Engineer: The target is archease, a protein from Methanocella, possibly just one domain of it. Its sequence is: MDMKRFEYLEHTADAEFIAYGRTVDEAFENSALAMASLMVDPATVSASVEKDVELTGDALDMLLYDWLSELLYIFEVDRLVFGRFGVHVTEGGEYSLKAKVWGESIEKHPDVFLHIKAVTFHGLRFEKRNNIYEAQVVLDI

The starting binder is a nanobody: EVQLVESGGGLVQAGGSLRLSCVASGINSTLIFAAWYRQPPGNERDWVATIFVEFTRYADSVKGRFTVSRDNAKNTLYLQMNSLEPEDTATYYCWDVENMIWGQGTLVTVSS

Predicted structure:
């Protein structure tokens, strides 16, 4: 089945998306892609810079929140935009996320579309429905 | 399968107006997040305008002259182009962010 990676929802005061994945990893990757797409066209972002991200958490929805918030932090502080993501989430005593993100300097992308203020807890959801993981996120813009 | 079809291009004199349309069809086709690009003859494709729901952004060269809008009921994206200049001559393309697809383009020629 040809599954879309994410979709944006209307009728919110902010930006809202649902990202999809056959695995937890894929849903986290597509969540990052949905968020990045609001700022730049990912197809125009080269993979010249690589960053590692490591996070832990007690629940997948909170880990999702932390994942996207860390990407936003790197964007704001390191002035990098991202177009490609590789995520691996494992479960032990708690969830562990290890990821690589690839992108380039924001200086090559002067026309950032939307400025994202924050990832929010409003409507935050991570669950499996019909064998597909869904990550639903509202971003303050 | 999602398809985008642009229309409304043509020949217009400087100072004139044109309205371009981009109609999306297919299962799961929406233009909730979409953009207009243009490719002048012999040049690279340039960004023109983007719309996400009600948020819009424009390239500096078209601000105040072009307006992007969307009609949910018709699944159609519009570009209203006013005060056209010869430098606006280009093939105009619609881009769907969710499906990552381009339309075929519609040619706009602005004569002096």
């Amino acid at each position: 089945m040809d599954m879309k990676r994410f979709e944006y929802l209307e009728h919110t005061a902010d930006a809202e998306f649902i990202a999809y994945g056959r695995t937890v990893d894929e849903a986290f990757e597509n969540s990052a892609l949905a968020m990045a797409s609001l700022m730049v066209d990912p197809a125009t972002v080269s993979a010249s810079v690589e960053k590692d991200v490591e996070l832990t958490g007690d629940a997948l929805d909170m880990l999702l929140y932390d994942w996207l918030s860390e990407l936003l932090y790197i964007f704001e502080v390191d002035r990098l935009v991202f177009g490609r993501f590789g995520v691996h989430v494992t479960e032990g005593g708690e969830y562990s996320l290890k990821a690589k993100v690839w992108g380039e300097s924001i200086e090559k992308h002067p026309d950032v579309f939307l400025h994202i203020k924050a990832v929010t807890f409003h409507g935050l959801r991570f669950e499996k429905r019909n064998n597909i993981y869904e990550a639903q996120v509202v971003l303050d813009i | 399968e999602v398809q985008l079809v642009e229309s409304g291009g043509g020949l217009v004199q400087a100072g004139g107006s044109l309205r371009l349309s981009c109609v999306a069809s297919g299962i799961n086709s929406t233009l909730i997040f979409a953009a207009w690009y243009r490719q002048p003859p012999g040049n690279e494709r340039d960004w023109v305008a983007t719309i996400f729901v009600e948020f819009t952004r424009y390239a500096d060269s078209v601000k105040g002259r072009f307006t992007v809008s969307r009609d949910n009921a018709k699944n159609t994206l519009y570009l209203q182009m006013n005060s056209l200049e010869p430098e606006d001559t280009a093939t105009y393309y619609c881009w769907d962010v969710e499906n990552m697809i381009w339309g075929q383009g519609t040619l706009v020629t602005v004569s002096s």

Where does it sit?

Analyst: With each chain numbered sequentially, the site spans the target's N-terminal stretch through Ala15, the region from Ser37 to Thr44, the loop from Pro110 to Leu114, and Ile141. Every structure and outcome here is computed, with no binding measurements behind it. Each variant is built on and compared with the template, the best design so far.

Engineer: What does Arg57Lys in CDR2 do?

Analyst: It makes a better predicted binder, which becomes the template. Arginine hydrogen-bonds to the backbone of target Val112 and Phe113. Lysine keeps the Val112 bond and the packing against Phe113, and adds contact with Asp111. Its slimmer, still positive tip may suit this acidic loop.

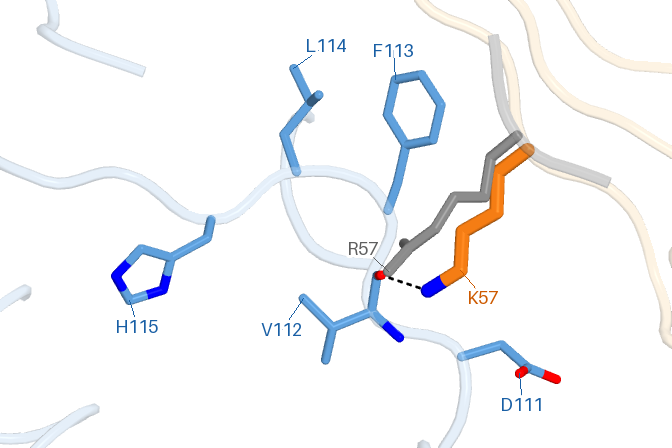
Arg57Lys beside target Asp111, Val112 and Phe113, with the old side chain gray, the new one orange and target residues blue. Each close-up shows one of several predicted models, with close polar atoms joined by dashes; the description keeps to bonds found in a majority of the models.

Engineer: And Val97Ile in CDR3?

Analyst: That variant is a far poorer predicted binder, with no reliable pose. Valine only grazes target Phe6, Tyr8 and Ser37, and those contacts don't explain such a loss from one added carbon.

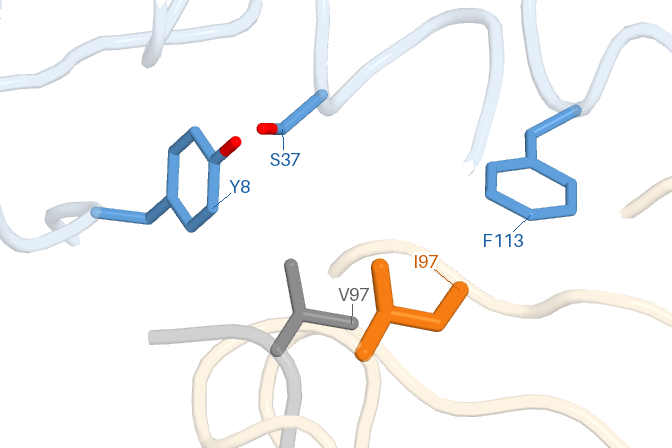
Val97Ile with target Tyr8, Ser37 and Phe113.

Engineer: What about Phe52Trp with Thr56Ser, both in CDR2?

Analyst: Again the result is a much poorer predicted binder that cannot be placed confidently. Binder Phe52 nestles among target Tyr8, Ala15, Leu38, Phe113 and Leu114, whereas Thr56 just brushes Phe113. Tryptophan may be too bulky for that hydrophobic patch, though the pair doesn't isolate it.

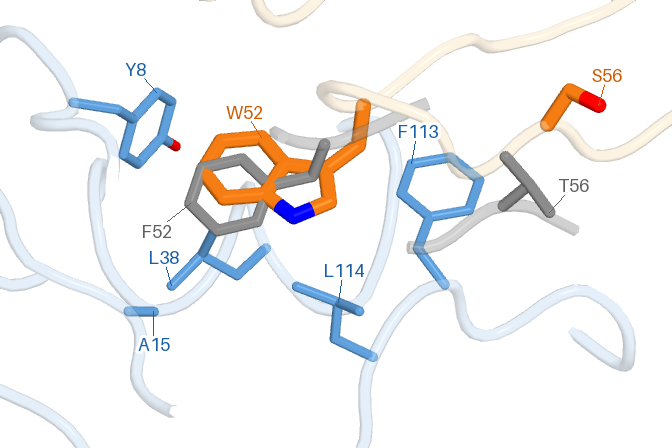
Phe52Trp and Thr56Ser with target Tyr8, Leu38, Phe113 and Leu114.

Engineer: How does Ile32Leu in CDR1 fare alongside Val97Tyr?

Analyst: Together they give a poorer predicted binder. Ile32 lies against target Tyr8, Leu9 and Glu10, and the differently branched leucine loses Tyr8. Tyr97, despite its size, finds no lasting contact. Either substitution could be responsible.

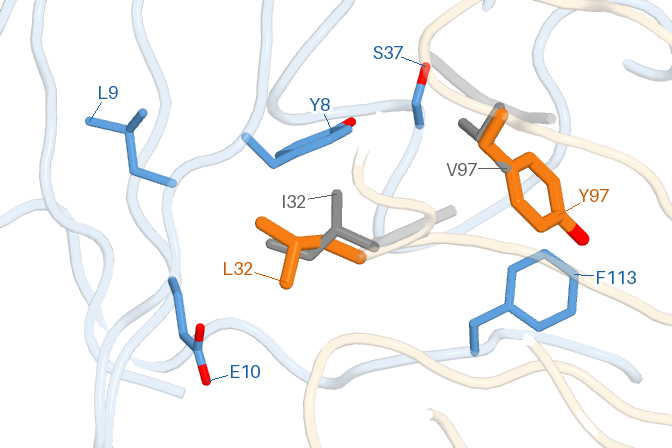
Ile32Leu and Val97Tyr with target Tyr8, Leu9, Glu10 and Ser37.

Engineer: What happens with Val53Gln in CDR2?

Analyst: This is a better predicted binder, and the new template. Valine rests against target Glu10. Glutamine instead reaches His11 and hydrogen-bonds to the backbone of His11 and Asp14. A longer side chain ending in an amide seems to suit this polar loop.

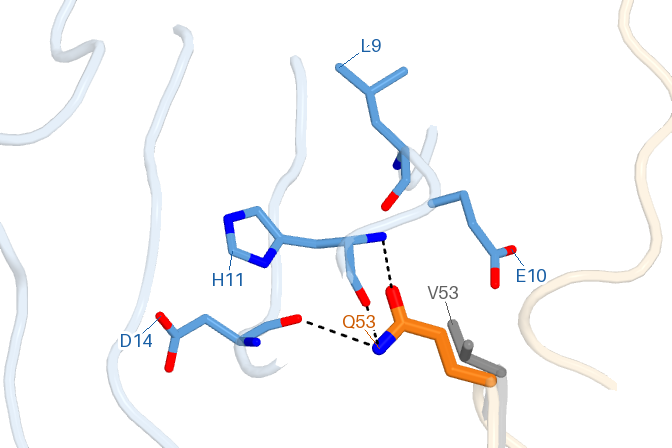
Val53Gln with target Glu10, His11 and Asp14.

Engineer: And Phe33Ala in CDR1?

Analyst: It is a poorer predicted binder. Phenylalanine spans target Tyr8, Ser37, Leu38 and Phe113, while alanine reaches only Tyr8. New hydrogen bonds, from binder Tyr37 to target Asp41 and binder Lys57 to the target's Pro110 backbone, apparently don't make up for the lost packing.

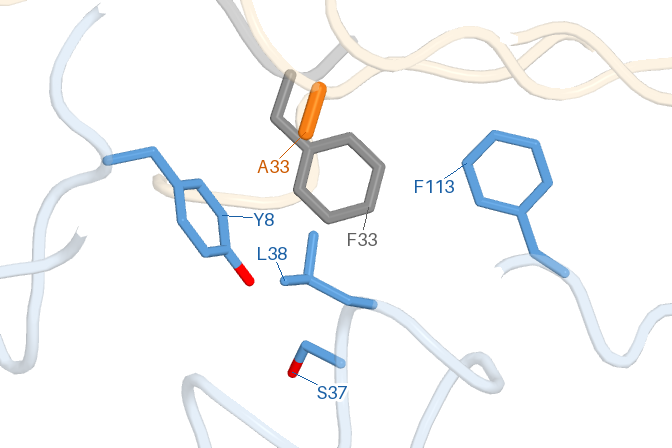
Phe33Ala with target Tyr8, Ser37, Leu38 and Phe113.

Engineer: What of Phe33Leu, Val97Ile and Glu98Gln together?

Analyst: The combination is a better predicted binder and takes over as template. Leu33 keeps all of phenylalanine's partners, and Ile97 meets target Asp41. Gln98, in CDR3, still lies against target Phe6 and Tyr8. It gives up glutamate's salt bridge to Lys4 and backbone bond to Tyr8, but removes a negative charge near target Glu7, which may relieve repulsion. No single substitution can take the credit, and Val97Ile's earlier showing suggests that its effect depends on its surroundings.

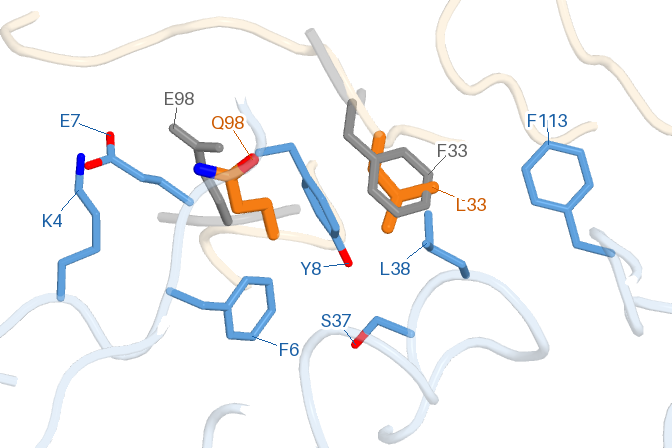
Glu98Gln and Phe33Leu with target Lys4, Glu7, Tyr8, Leu38 and Phe113.

Engineer: How about Ile32Thr, Phe52Asp and Met100Ser?

Analyst: They yield a far poorer predicted binder, without a dependable pose. In the template, Ile32 touches target Tyr8, and Met100 in CDR3 skims Arg5. Replacing the Phe52 ring with a charge amid hydrophobic target residues is a plausible cause, but the other substitutions may contribute.

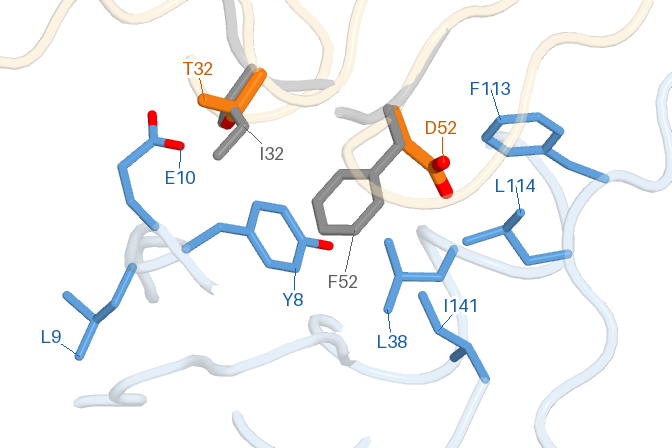
Phe52Asp and Ile32Thr, laid onto the earlier design's pose, with target Tyr8, Leu38, Phe113 and Leu114.

Engineer: What does Asn28Gly in CDR1 do?

Analyst: It is an about equally good predicted binder, so the template stays. Both residues make only glancing contact with target Lys4, suggesting that this side chain adds little.

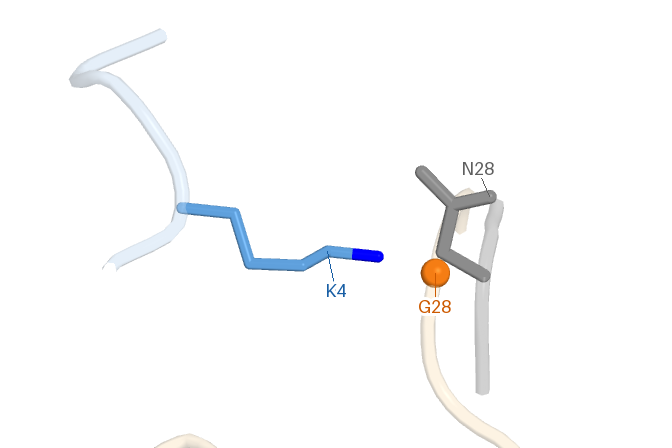
Asn28Gly with target Lys4.

Engineer: And Ile32Asn?

Analyst: The variant is neither a better nor a poorer predicted binder, and is not carried forward. Isoleucine's packing against target Tyr8 gives way to a hydrogen bond with that residue's backbone, apparently an even trade.

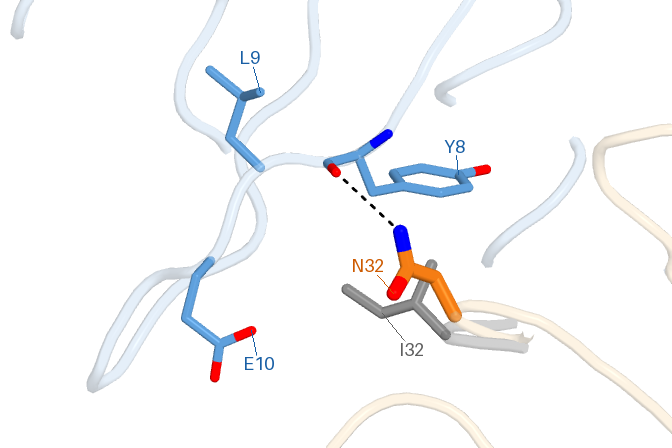
Ile32Asn with target Tyr8, Leu9 and Glu10.

Engineer: What comes of Leu33Glu with Phe55Val and Lys57Met in CDR2?

Analyst: A much poorer predicted binder, whose pose is unresolved. Glutamate puts a charge where leucine meets target Leu38 and Phe113. Valine shrinks a side chain that covers target Phe113, Leu114 and Ile141. Methionine lacks the amine that lets lysine bond to the target backbone at Pro110 and Val112. Any of these could hurt.

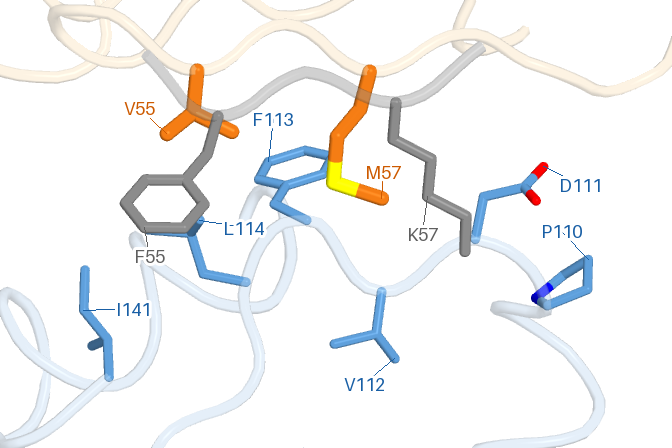
Lys57Met and Phe55Val with target Pro110, Val112, Phe113, Leu114 and Ile141.

Engineer: What about Thr30Ser in CDR1 with Asn99Asp in CDR3?

Analyst: That pair makes a better predicted binder and joins the template. Position 30 has no persistent target contact before or after. Asn99 has none either, but aspartate forms a salt bridge with target Lys4. Binder Asn28 also gains a backbone hydrogen bond to Lys4, and Gln98 bonds to the target's Tyr8 backbone. The charge pairing is the likelier explanation, although it isn't tested alone.

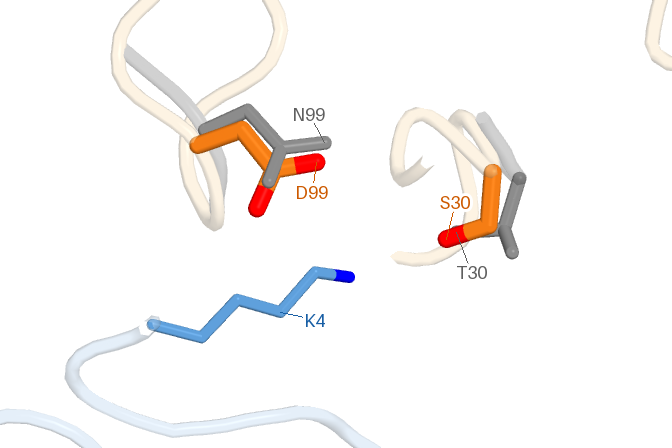
Asn99Asp and Thr30Ser with target Lys4.

Engineer: And Ile32Asn with Thr50Leu and Phe52Trp in CDR2?

Analyst: This one is a far poorer predicted binder. Asn32 hardly reaches target Tyr8, while Leu50 keeps threonine's contact with Phe113. Trp52 gains target Ile141 but loses Phe113, and binder Leu33 loses both Leu38 and Phe113, although new hydrogen bonds appear elsewhere. Ile32Asn alone makes little difference on the earlier template, so extra bulk at 50, 52 or both probably disturbs the packing.

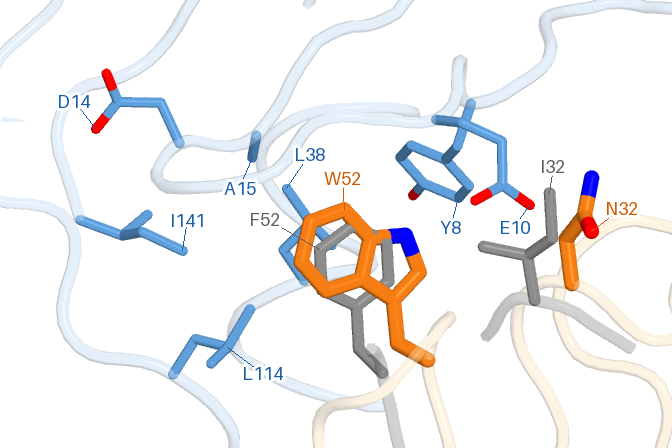
Phe52Trp and Ile32Asn with target Tyr8, Ala15, Leu38, Leu114 and Ile141.

Engineer: How does Ile51Pro in CDR2 fare?

Analyst: It too is a much poorer predicted binder. Isoleucine only brushes target Phe113, and proline makes no stable contact. Yet binder Leu33 loses target Leu38, binder Phe55 loses Phe113, and framework Arg70 loses its salt bridge to target Glu10. Proline restricts the backbone and lacks an amide hydrogen, so it may distort the strand supporting CDR2.

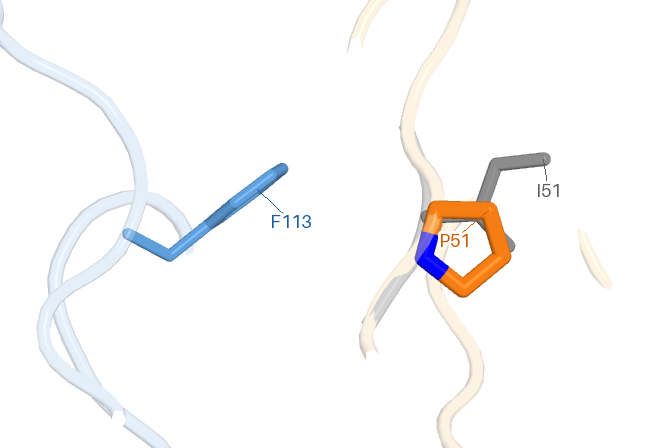
Ile51Pro with target Phe113.

Engineer: And Thr50Trp?

Analyst: The outcome is a poorer predicted binder. Tryptophan keeps threonine's contact with target Phe113 and adds Leu114, but binder Leu33 and Phe52 both lose Phe113. Framework Trp47 shifts from target Pro110 to Phe113. The large ring seems to displace well-fitted neighbors.

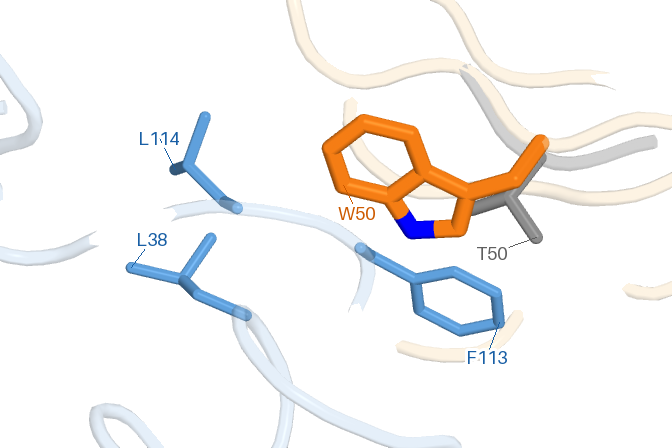
Thr50Trp with target Leu38, Phe113 and Leu114.

Engineer: Which design is best overall?

Analyst: The one carrying Thr30Ser, Phe33Leu, Val53Gln, Arg57Lys, Val97Ile, Glu98Gln and Asn99Asp. It is a far better predicted binder than the start, with a confidently modelled interface. Its sequence is: EVQLVESGGGLVQAGGSLRLSCVASGINSSLILAAWYRQPPGNERDWVATIFQEFTKYADSVKGRFTVSRDNAKNTLYLQMNSLEPEDTATYYCWDIQDMIWGQGTLVTVSS

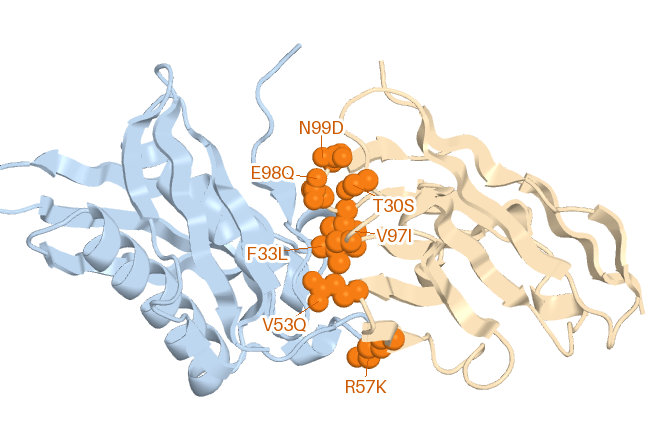
The whole final complex, with the target pale blue, the binder pale orange and side chains that differ from the start as orange spheres.

Engineer: So what does this target want from a binder?

Analyst: The predictions favor a closely fitted hydrophobic center over target Tyr8, Leu38, Phe113 and Leu114. The binder supplies it with a sizeable nonpolar residue at 33, phenylalanines at 52 and 55, and a small threonine at 50, though 52 and 55 are only varied alongside other positions.

Around that center, they favor polar partners: binder Gln53 for the target backbone at His11 and Asp14, Lys57 for the backbone at Pro110 and Val112, and Arg70 opposite target Glu10. In CDR3, the favored combination has neutral Gln98 near target Glu7 and acidic Asp99 facing Lys4. Binder positions 28 and 32 show some tolerance, while 97 appears to depend on context.

The predictions argue against alanine at binder position 33, tryptophan at 50 and proline at 51. Less certainly, because those variants carry several substitutions, they also disfavor tryptophan at 52 and acidic side chains at 33 or 52.